The target is the eIF-4F 25 kDa subunit from Panheteroptera.

Target sequence: MEVVNYWDYKHPLEHTWTLWYLDSTRTKNWEECLMEVGSFSTIEDFWCFFNHIKPVSHLKVGCDYSLFKRGIRPMWEDDANKDGGRWMINVDKKTTTPGLDKYWLELVMCMIGECFTDHNENVNGATVNIRGKGNRISLWTRNTSNENGGMIKLGLKLKSVIGLAPNQVITFQTHQDCAKNNSSLAKATYFI

Starting minibinder: MTKEEEFEETYEAYKKLVKDFKENKDKYSKRQIKEYFGEKLYLLLRAARLASELGIEKLFRELF

Predicted starting complex, target first:
Amino acid sequence: MEVVNYWDYKHPLEHTWTLWYLDSTRTKNWEECLMEVGSFSTIEDFWCFFNHIKPVSHLKVGCDYSLFKRGIRPMWEDDANKDGGRWMINVDKKTTTPGLDKYWLELVMCMIGECFTDHNENVNGATVNIRGKGNRISLWTRNTSNENGGMIKLGLKLKSVIGLAPNQVITFQTHQDCAKNNSSLAKATYFI
Amino acid sequence: MTKEEEFEETYEAYKKLVKDFKENKDKYSKRQIKEYFGEKLYLLLRAARLASELGIEKLFRELF
Repeated sequence: MEVVNYWDYKHPLEHTWTLWYLDSTRTKNWEECLMEVGSFSTIEDFWCFFNHIKPVSHLKVGCDYSLFKRGIRPMWEDDANKDGGRWMINVDKKTTTPGLDKYWLELVMCMIGECFTDHNENVNGATVNIRGKGNRISLWTRNTSNENGGMIKLGLKLKSVIGLAPNQVITFQTHQDCAKNNSSLAKATYFI
Repeated sequence: MTKEEEFEETYEAYKKLVKDFKENKDKYSKRQIKEYFGEKLYLLLRAARLASELGIEKLFRELF
């Protein structure tokens, strides 16, 4: 009897996701600072990618990872993003338990695992930005609507998923408001 | 809890979730079905991570 090898089966995700890397410290034009690392649509391929890239906490200042549904660029100008916004979580560099790596992984698993449930179709992707003044994790949305409290519910789920304390505030800003206000604290549309 | 215990707990939760769904799916609302598929994927993601950390990827593929 010949032994059949079933190792080739992979567990599908609901969507194909594209991982992006940005190094804004490069001397090339801005388009060459953003690199598409690869795409995956299975749990096995996700872990293959994730286990072989640098942990977020090891990225140098000025670098980003972004994870977006295939076909959506990690730029607010993308047709899928331009009318939306982002929930933003500021992570102090002194935060170590849980730290940035755990926050990012839990968000990513919830996102690719479709655990935002009623809000999954409004979720376009997520970014993590390493900066000198502090690190930021963002969940990007297709629209800015809070119909039936939906955006607030999404933000609360985000806090729960990454394990933020109730007193830690996160803010939602529209991409249009961020674009109009180059320098600073764009006004938050929602906060919780 | 050890990573091995966490993997076993994840597998038991997965089995229970799948069994409950198969036995009761005609009673699930559309929202509950969506919740089921999300939780199932999350448990699979967690189990695969733990299997990689423990070096038992073959066992993961056999069980899940």

Every structure and effect described here comes from a computational prediction, and none has been measured.

## Positions 42, 46 and 57

Suppose you could order the binder with phenylalanine in place of Tyr42, histidine in place of Arg46 and alanine in place of Glu57. Would it bind better or worse? Much worse, by prediction, so the starting design remains the parent sequence, the best so far, on which each variant is built.

Tyr42, in the binder's second helix, lies against target Met109 and Cys115 and hydrogen-bonds to target Glu106. Phenylalanine keeps the packing but lacks the hydroxyl for that bond. Positions 46 and 57 make little contact either way, so the lost bond is a plausible cause, though the replacements are not tested separately.

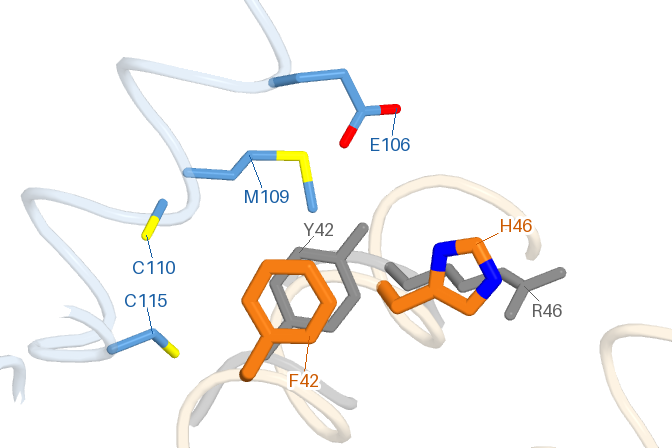
Phenylalanine in place of Tyr42 and histidine in place of Arg46 near target Glu106, Met109 and Cys115, with old side chains gray, new ones orange and target residues blue. Throughout, dashed lines are the polar contacts of just the one model drawn; only those that persist from model to model count as bonds in the text.

## Position 60

How does tyrosine in place of Phe60 affect recognition of the target? Predicted recognition looks essentially the same, and the parent stays.

Phe60, in the third helix, rests on target His11. Tyrosine instead hydrogen-bonds to target His11 and Glu44, while binder Arg61 loses a bond to the backbone of target Trp7. The gains and losses may cancel.

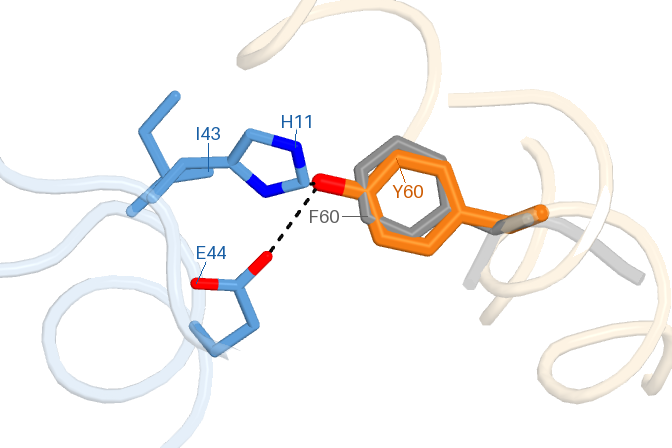
Tyrosine in place of Phe60, with target His11, Ile43 and Glu44.

## Position 48

What does leucine in place of Ala48 do to binding? It enhances predicted binding, and this variant becomes the parent sequence.

The small alanine in the second helix hardly reaches target Ile43 and Trp47. Leucine packs against both, and against target Glu44. Covering this largely hydrophobic surface probably outweighs the contacts that binder Lys34, Leu44 and Arg61 give up.

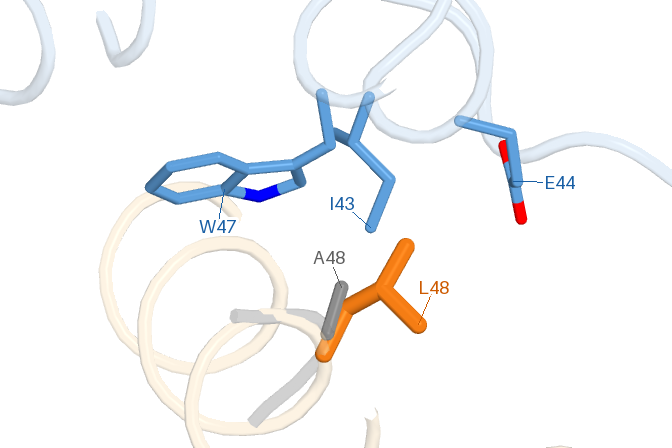
Leucine in place of Ala48, with target Ile43, Glu44 and Trp47.

## Position 60 with Leu48 present

Is it true that tyrosine in place of Phe60 would now impair recognition? Yes, predicted recognition falls sharply, and the variant is dropped.

The ring leaves target His11 and hydrogen-bonds only to target Glu44. Binder Leu45 loses its backbone bond to target Trp47, although other contacts form along the second helix. Leucine 48 also touches that glutamate, so perhaps the neighbors interfere. A replacement's effect can depend on the sequence around it.

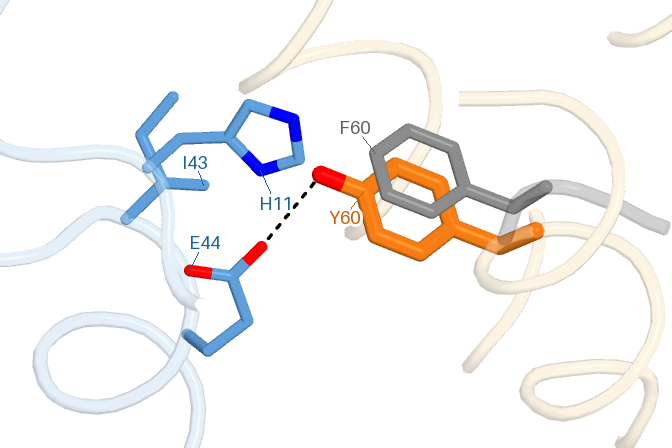
Tyrosine in place of Phe60, beside target His11, Ile43 and Glu44.

## Positions 41, 48 and 61

Would a variant with isoleucine in place of Leu41, lysine in place of Leu48 and histidine in place of Arg61 bind better or worse? Predicted binding is far worse, so the parent stands.

Isoleucine keeps contact with target Gly113 but loses target Leu13. Lysine brings a charge to hydrophobic target Ile43 and Trp47. Histidine gives up arginine's salt bridge to target Glu44, along with its contacts to target Trp7 and Tyr9. The lysine looks chemically ill suited, but the blame cannot be assigned.

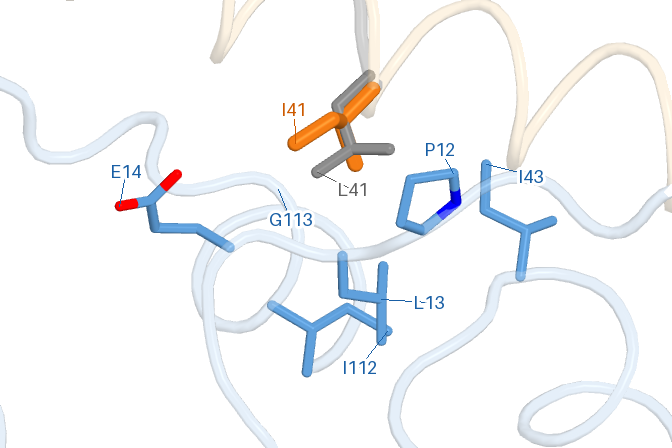
Isoleucine in place of Leu41, with target Leu13, Ile43, Ile112 and Gly113.

## Position 31

What happens to recognition with glutamine in place of Arg31? Predicted recognition suffers, and the arginine stays.

Arg31, early in the second helix, packs against target Asp118 and forms a salt bridge with it. Neutral glutamine offers only a hydrogen bond. That exchange may be costly in this parent, though it does not establish a general need for charge here.

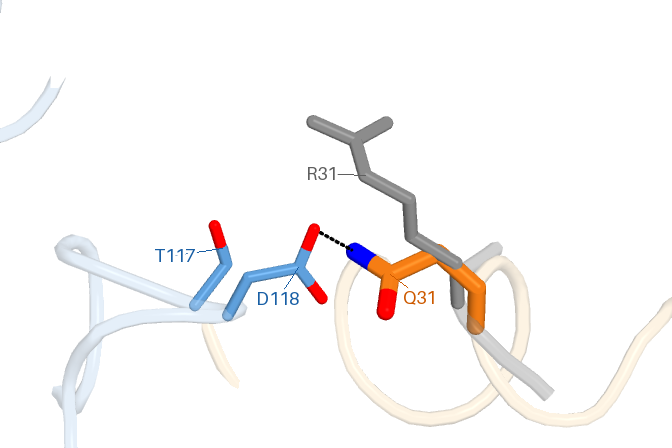
Glutamine in place of Arg31, with target Thr117 and Asp118.

## Positions 31 and 64

How do histidine in place of Arg31 and tyrosine in place of Phe64 change binding? They greatly impair predicted binding, and neither is kept.

Histidine likewise trades the salt bridge with target Asp118 for a hydrogen bond. At the binder's tail, Phe64 bonds through its backbone to target His11, which tyrosine only grazes. Binder Leu48, Phe60 and Arg61 also lose contacts, suggesting that this side of the interface loosens. Either replacement could contribute.

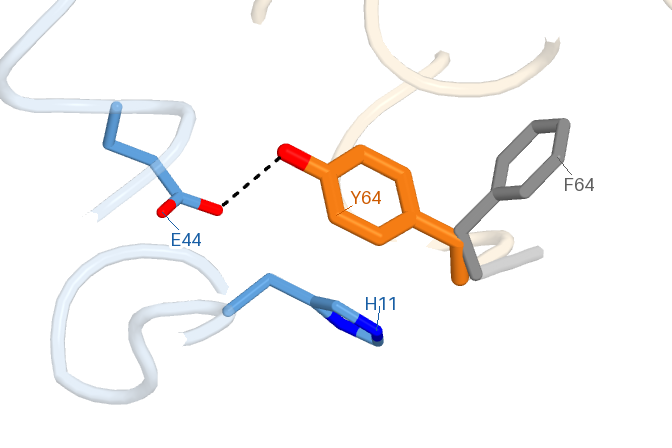
Tyrosine in place of Phe64, with target His11 and Glu44.

## Positions 45 and 64

Would arginine in place of Leu45 and leucine in place of Phe64 harm recognition? They would, severely, according to the prediction, and the parent is unchanged.

No reliable bound arrangement emerges, so the new contacts are unknown. In the parent, Leu45 sits among target Ile43, Phe46, Trp47, Met109 and Ile112. Burying a charge in that hydrophobic pocket should be costly, although the tail replacement may also matter.

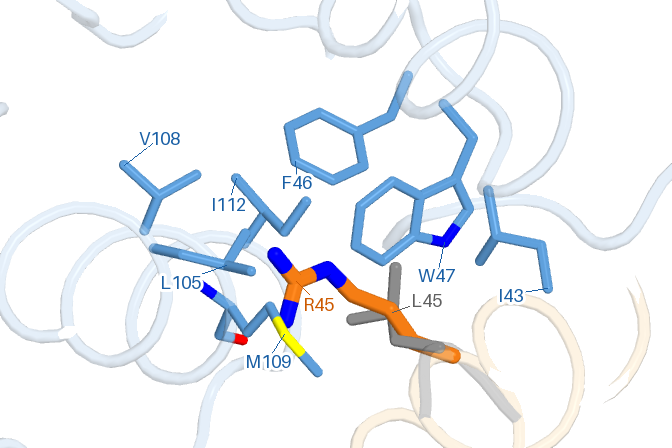
Arginine in place of Leu45, laid onto the parent's pose, with target Ile43, Phe46, Trp47, Met109 and Ile112.

## Position 44

If you ordered tyrosine in place of the binder's Leu44, should you expect better or worse binding? Expect far worse; the leucine stays.

Leu44 packs against target His11, whereas the variant cannot be placed on the target with confidence. The contacts therefore offer no explanation, but a large, rigid ring may simply not fit.

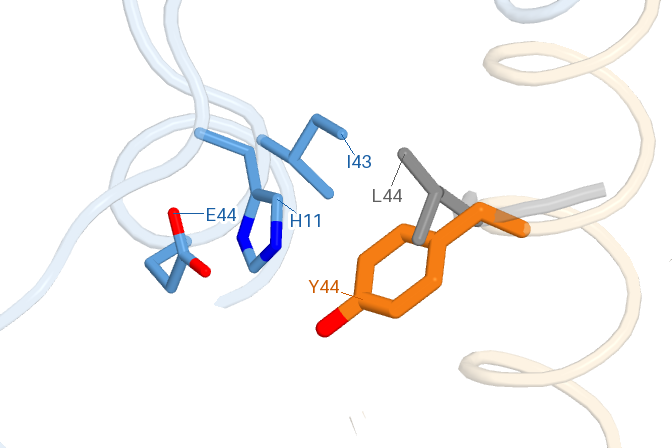
Tyrosine in place of Leu44, with target His11, Ile43 and Glu44.

## Positions 49 and 61

How well is the target recognized with glutamine in place of Arg49 and histidine in place of Arg61? Predicted recognition improves, and both enter the parent sequence.

Glutamine lies against target Trp47, as arginine did. Histidine swaps the salt bridge with target Glu44 for a hydrogen bond, loses the bond to target Tyr9, and packs against target Tyr6 as well as Trp7. Binder Arg46 now reaches target Glu106 and Met109, and binder Phe60 reaches target Ile43. The gain may come from this broader settling, and neither replacement can claim it alone.

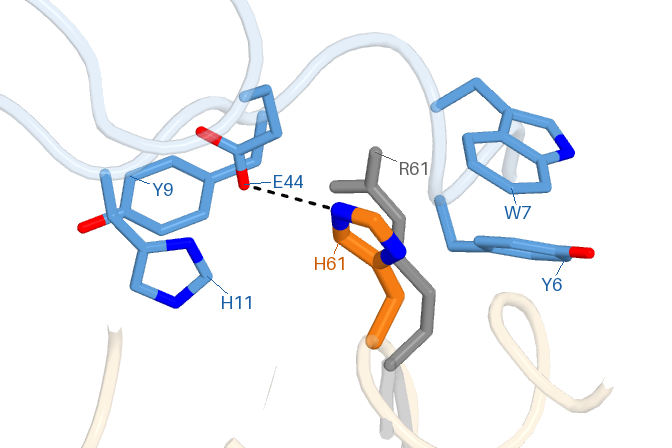
Histidine in place of Arg61, with target Tyr6, Trp7, Tyr9 and Glu44.

## Positions 34, 41 and 60

What do asparagine in place of Lys34, asparagine in place of Leu41 and tyrosine in place of Phe60 do to binding? They enhance predicted binding, and all three are carried forward.

Position 34 remains marginal. Asn41 loses leucine's contact with target Leu13 but hydrogen-bonds to the backbone of target Gly113; glycine leaves its backbone accessible to a short polar side chain. Tyr60 rests on target His11, and binder Leu44 takes over its contact with target Ile43. The new bond is an appealing explanation, but it is not isolated.

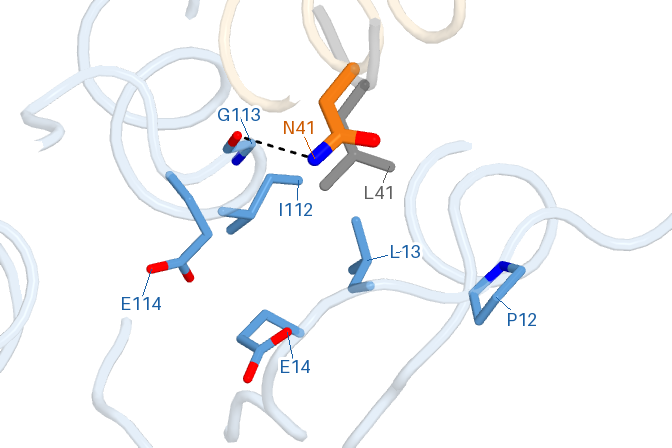
Asparagine in place of Leu41, with target Leu13, Ile112 and Gly113.

## Positions 44 and 61

Is it true that isoleucine in place of Leu44 and lysine in place of His61 would impair recognition? No, predicted recognition holds steady, and the parent is retained.

Isoleucine preserves the packing against target His11 and Ile43. Lysine loses the hydrogen bonds that histidine makes in this parent to target Glu44 and the Tyr9 backbone. Binder Tyr60 now bonds to target His11 and Glu44, which may compensate.

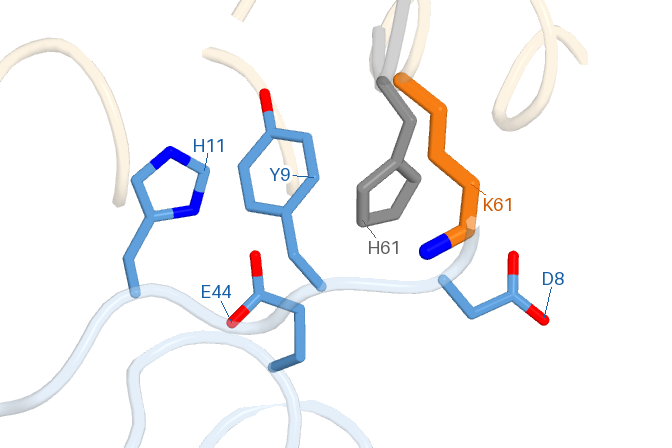
Lysine in place of His61, with target Tyr9, His11 and Glu44.

## Positions 35, 45 and 64

Would a variant with histidine in place of Glu35, tyrosine in place of Leu45 and arginine in place of Phe64 bind better or worse? Predicted binding drops steeply, and it is set aside.

The binder docks differently. Tyr45 lies against target Met109, Cys110 and Cys115 and bonds to target Glu106, roughly where binder Tyr42 began, perhaps because it is too large for leucine's pocket. Arg64 loses the bond to target His11 and approaches the like charge of target Lys10. Position 35 makes little contact in either form.

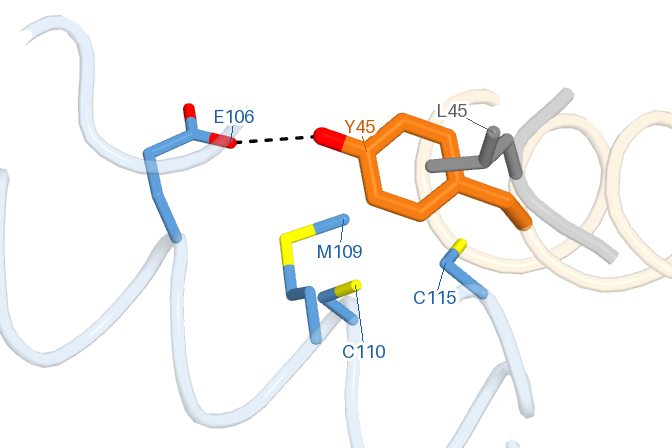
Tyrosine in place of Leu45, with the old binder laid onto the new pose, beside target Glu106, Met109, Cys110 and Cys115.

## Positions 37 and 46

How do glutamate in place of Phe37 and tyrosine in place of Arg46 affect recognition? The prediction is about the same, so neither is adopted.

Position 37 only brushes target Gly113, before and after. Tyrosine loosens arginine's contact with target Met109, and binder His61 loses its bond to target Tyr9. Tolerance of such different chemistry suggests that positions 37 and 46 are peripheral.

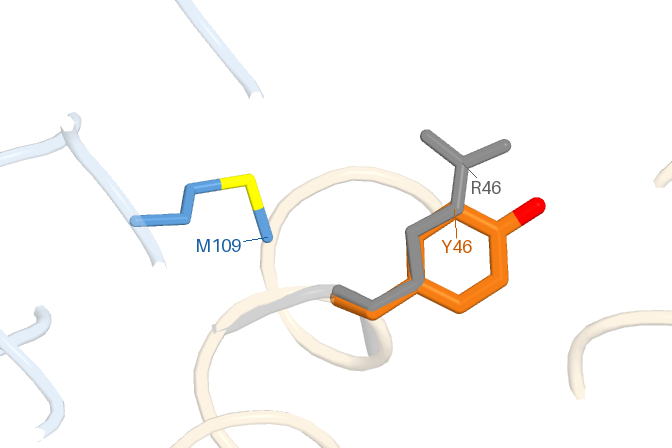
Tyrosine in place of Arg46, with target Met109.

## Position 31 with Asn34 present

What does threonine in place of Arg31 do to binding? It leaves predicted binding about unchanged, and the parent keeps arginine.

The salt bridge disappears, but threonine both packs against and hydrogen-bonds to target Asp118, and binder Asn34 bonds to it too. This shared grip may explain why losing the charge is tolerated here, while glutamine fared worse in an earlier parent.

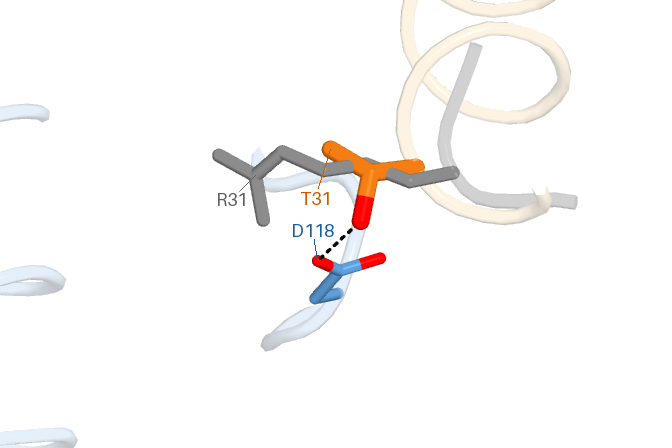
Threonine in place of Arg31, with target Asp118.

## Position 45

Would valine in place of Leu45 impair recognition? Yes, the predicted loss is large, and leucine remains.

No dependable pose is found. Valine is hydrophobic but shorter, and its branching near the backbone suits helices less well. It probably cannot fill the pocket formed by target Ile43, Phe46, Met109 and Ile112. With the arginine and tyrosine variants, this suggests that shape matters as well as hydrophobicity.

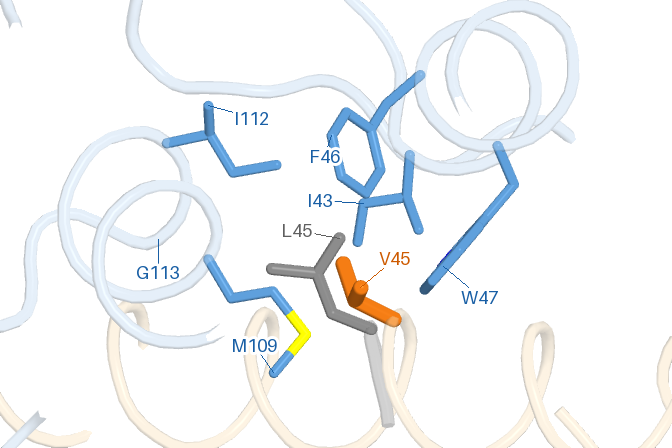
Valine in place of Leu45, with target Ile43, Phe46, Trp47, Met109 and Ile112.

## Position 52

If you ordered isoleucine in place of Ser52, would binding be better or worse? Neither, by prediction, and the serine stays.

Serine, late in the second helix, just skims target Asn51. Isoleucine reaches target Trp47, but binder Leu48 and Gln49 already lie against that ring, so further cover may add little.

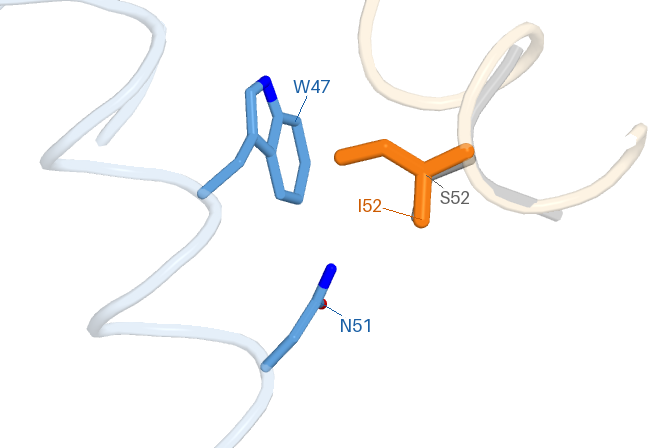
Isoleucine in place of Ser52, with target Trp47 and Asn51.

## Positions 44, 48 and 64

How does recognition respond to glutamine in place of Leu44, isoleucine in place of Leu48 and asparagine in place of Phe64? It suffers greatly in the prediction, and the parent stands.

Polar glutamine largely withdraws from target His11 and Ile43. Ile48 touches those residues but leaves target Glu44 and Trp47. Asn64 still hydrogen-bonds to target His11. Thinner hydrophobic packing is a likely cause, though the individual effects are unresolved.

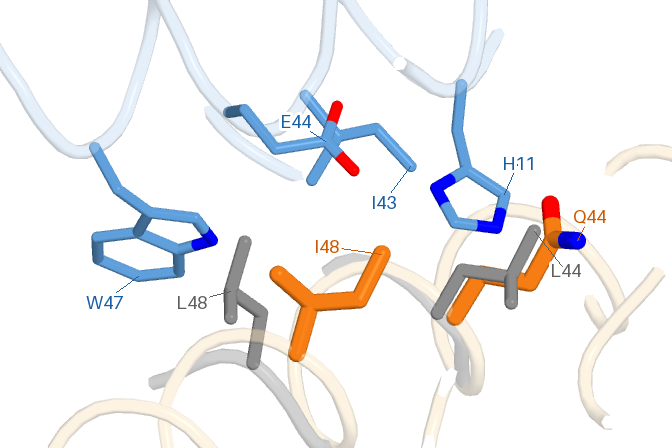
Isoleucine in place of Leu48 and glutamine in place of Leu44, with target His11, Ile43, Glu44 and Trp47.

## What the predictions favor

The best design carries Asn34, Asn41, Leu48, Gln49, Tyr60 and His61. It is predicted to bind far better than the starting design, with a confidently modelled interface.

Final sequence: MTKEEEFEETYEAYKKLVKDFKENKDKYSKRQINEYFGEKNYLLLRALQLASELGIEKLYHELF

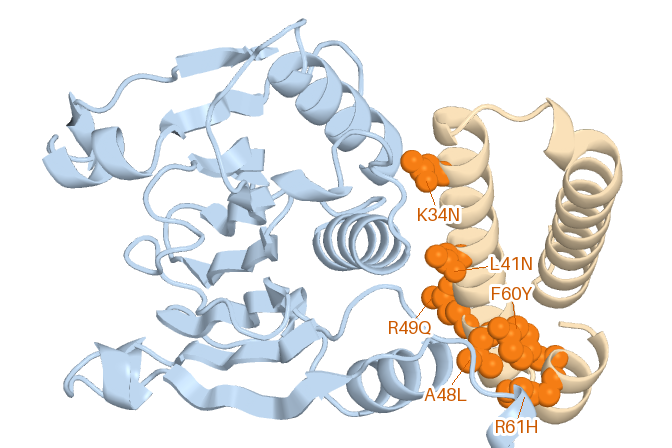
The final complex, with the target pale blue, the binder pale orange and side chains that differ from the start as orange spheres.

The predictions favor an aliphatic core on the binder's second helix: Leu45 in the pocket of target Ile43, Phe46, Met109 and Ile112, Leu48 across target Ile43 and Trp47, and leucine or perhaps isoleucine at 44 against target His11 and Ile43.

Around this core, they favor polar partners: Tyr42 for target Glu106, Asn41 for the backbone of target Gly113, His61 for target Tyr9 and Glu44, and arginine at 31, or threonine supported by Asn34, for target Asp118. An aromatic ring at 60 and the backbone of Phe64 engage target His11. Much of this evidence comes from combined replacements, and tyrosine at 60 depends on context. Binder positions 37, 46 and 52 appear more forgiving.

The predictions argue against shrinking Leu45 or putting tyrosine at 44. Less directly, they also discourage charge or extra bulk in the core, removing the Tyr42 hydroxyl, and replacing Phe64.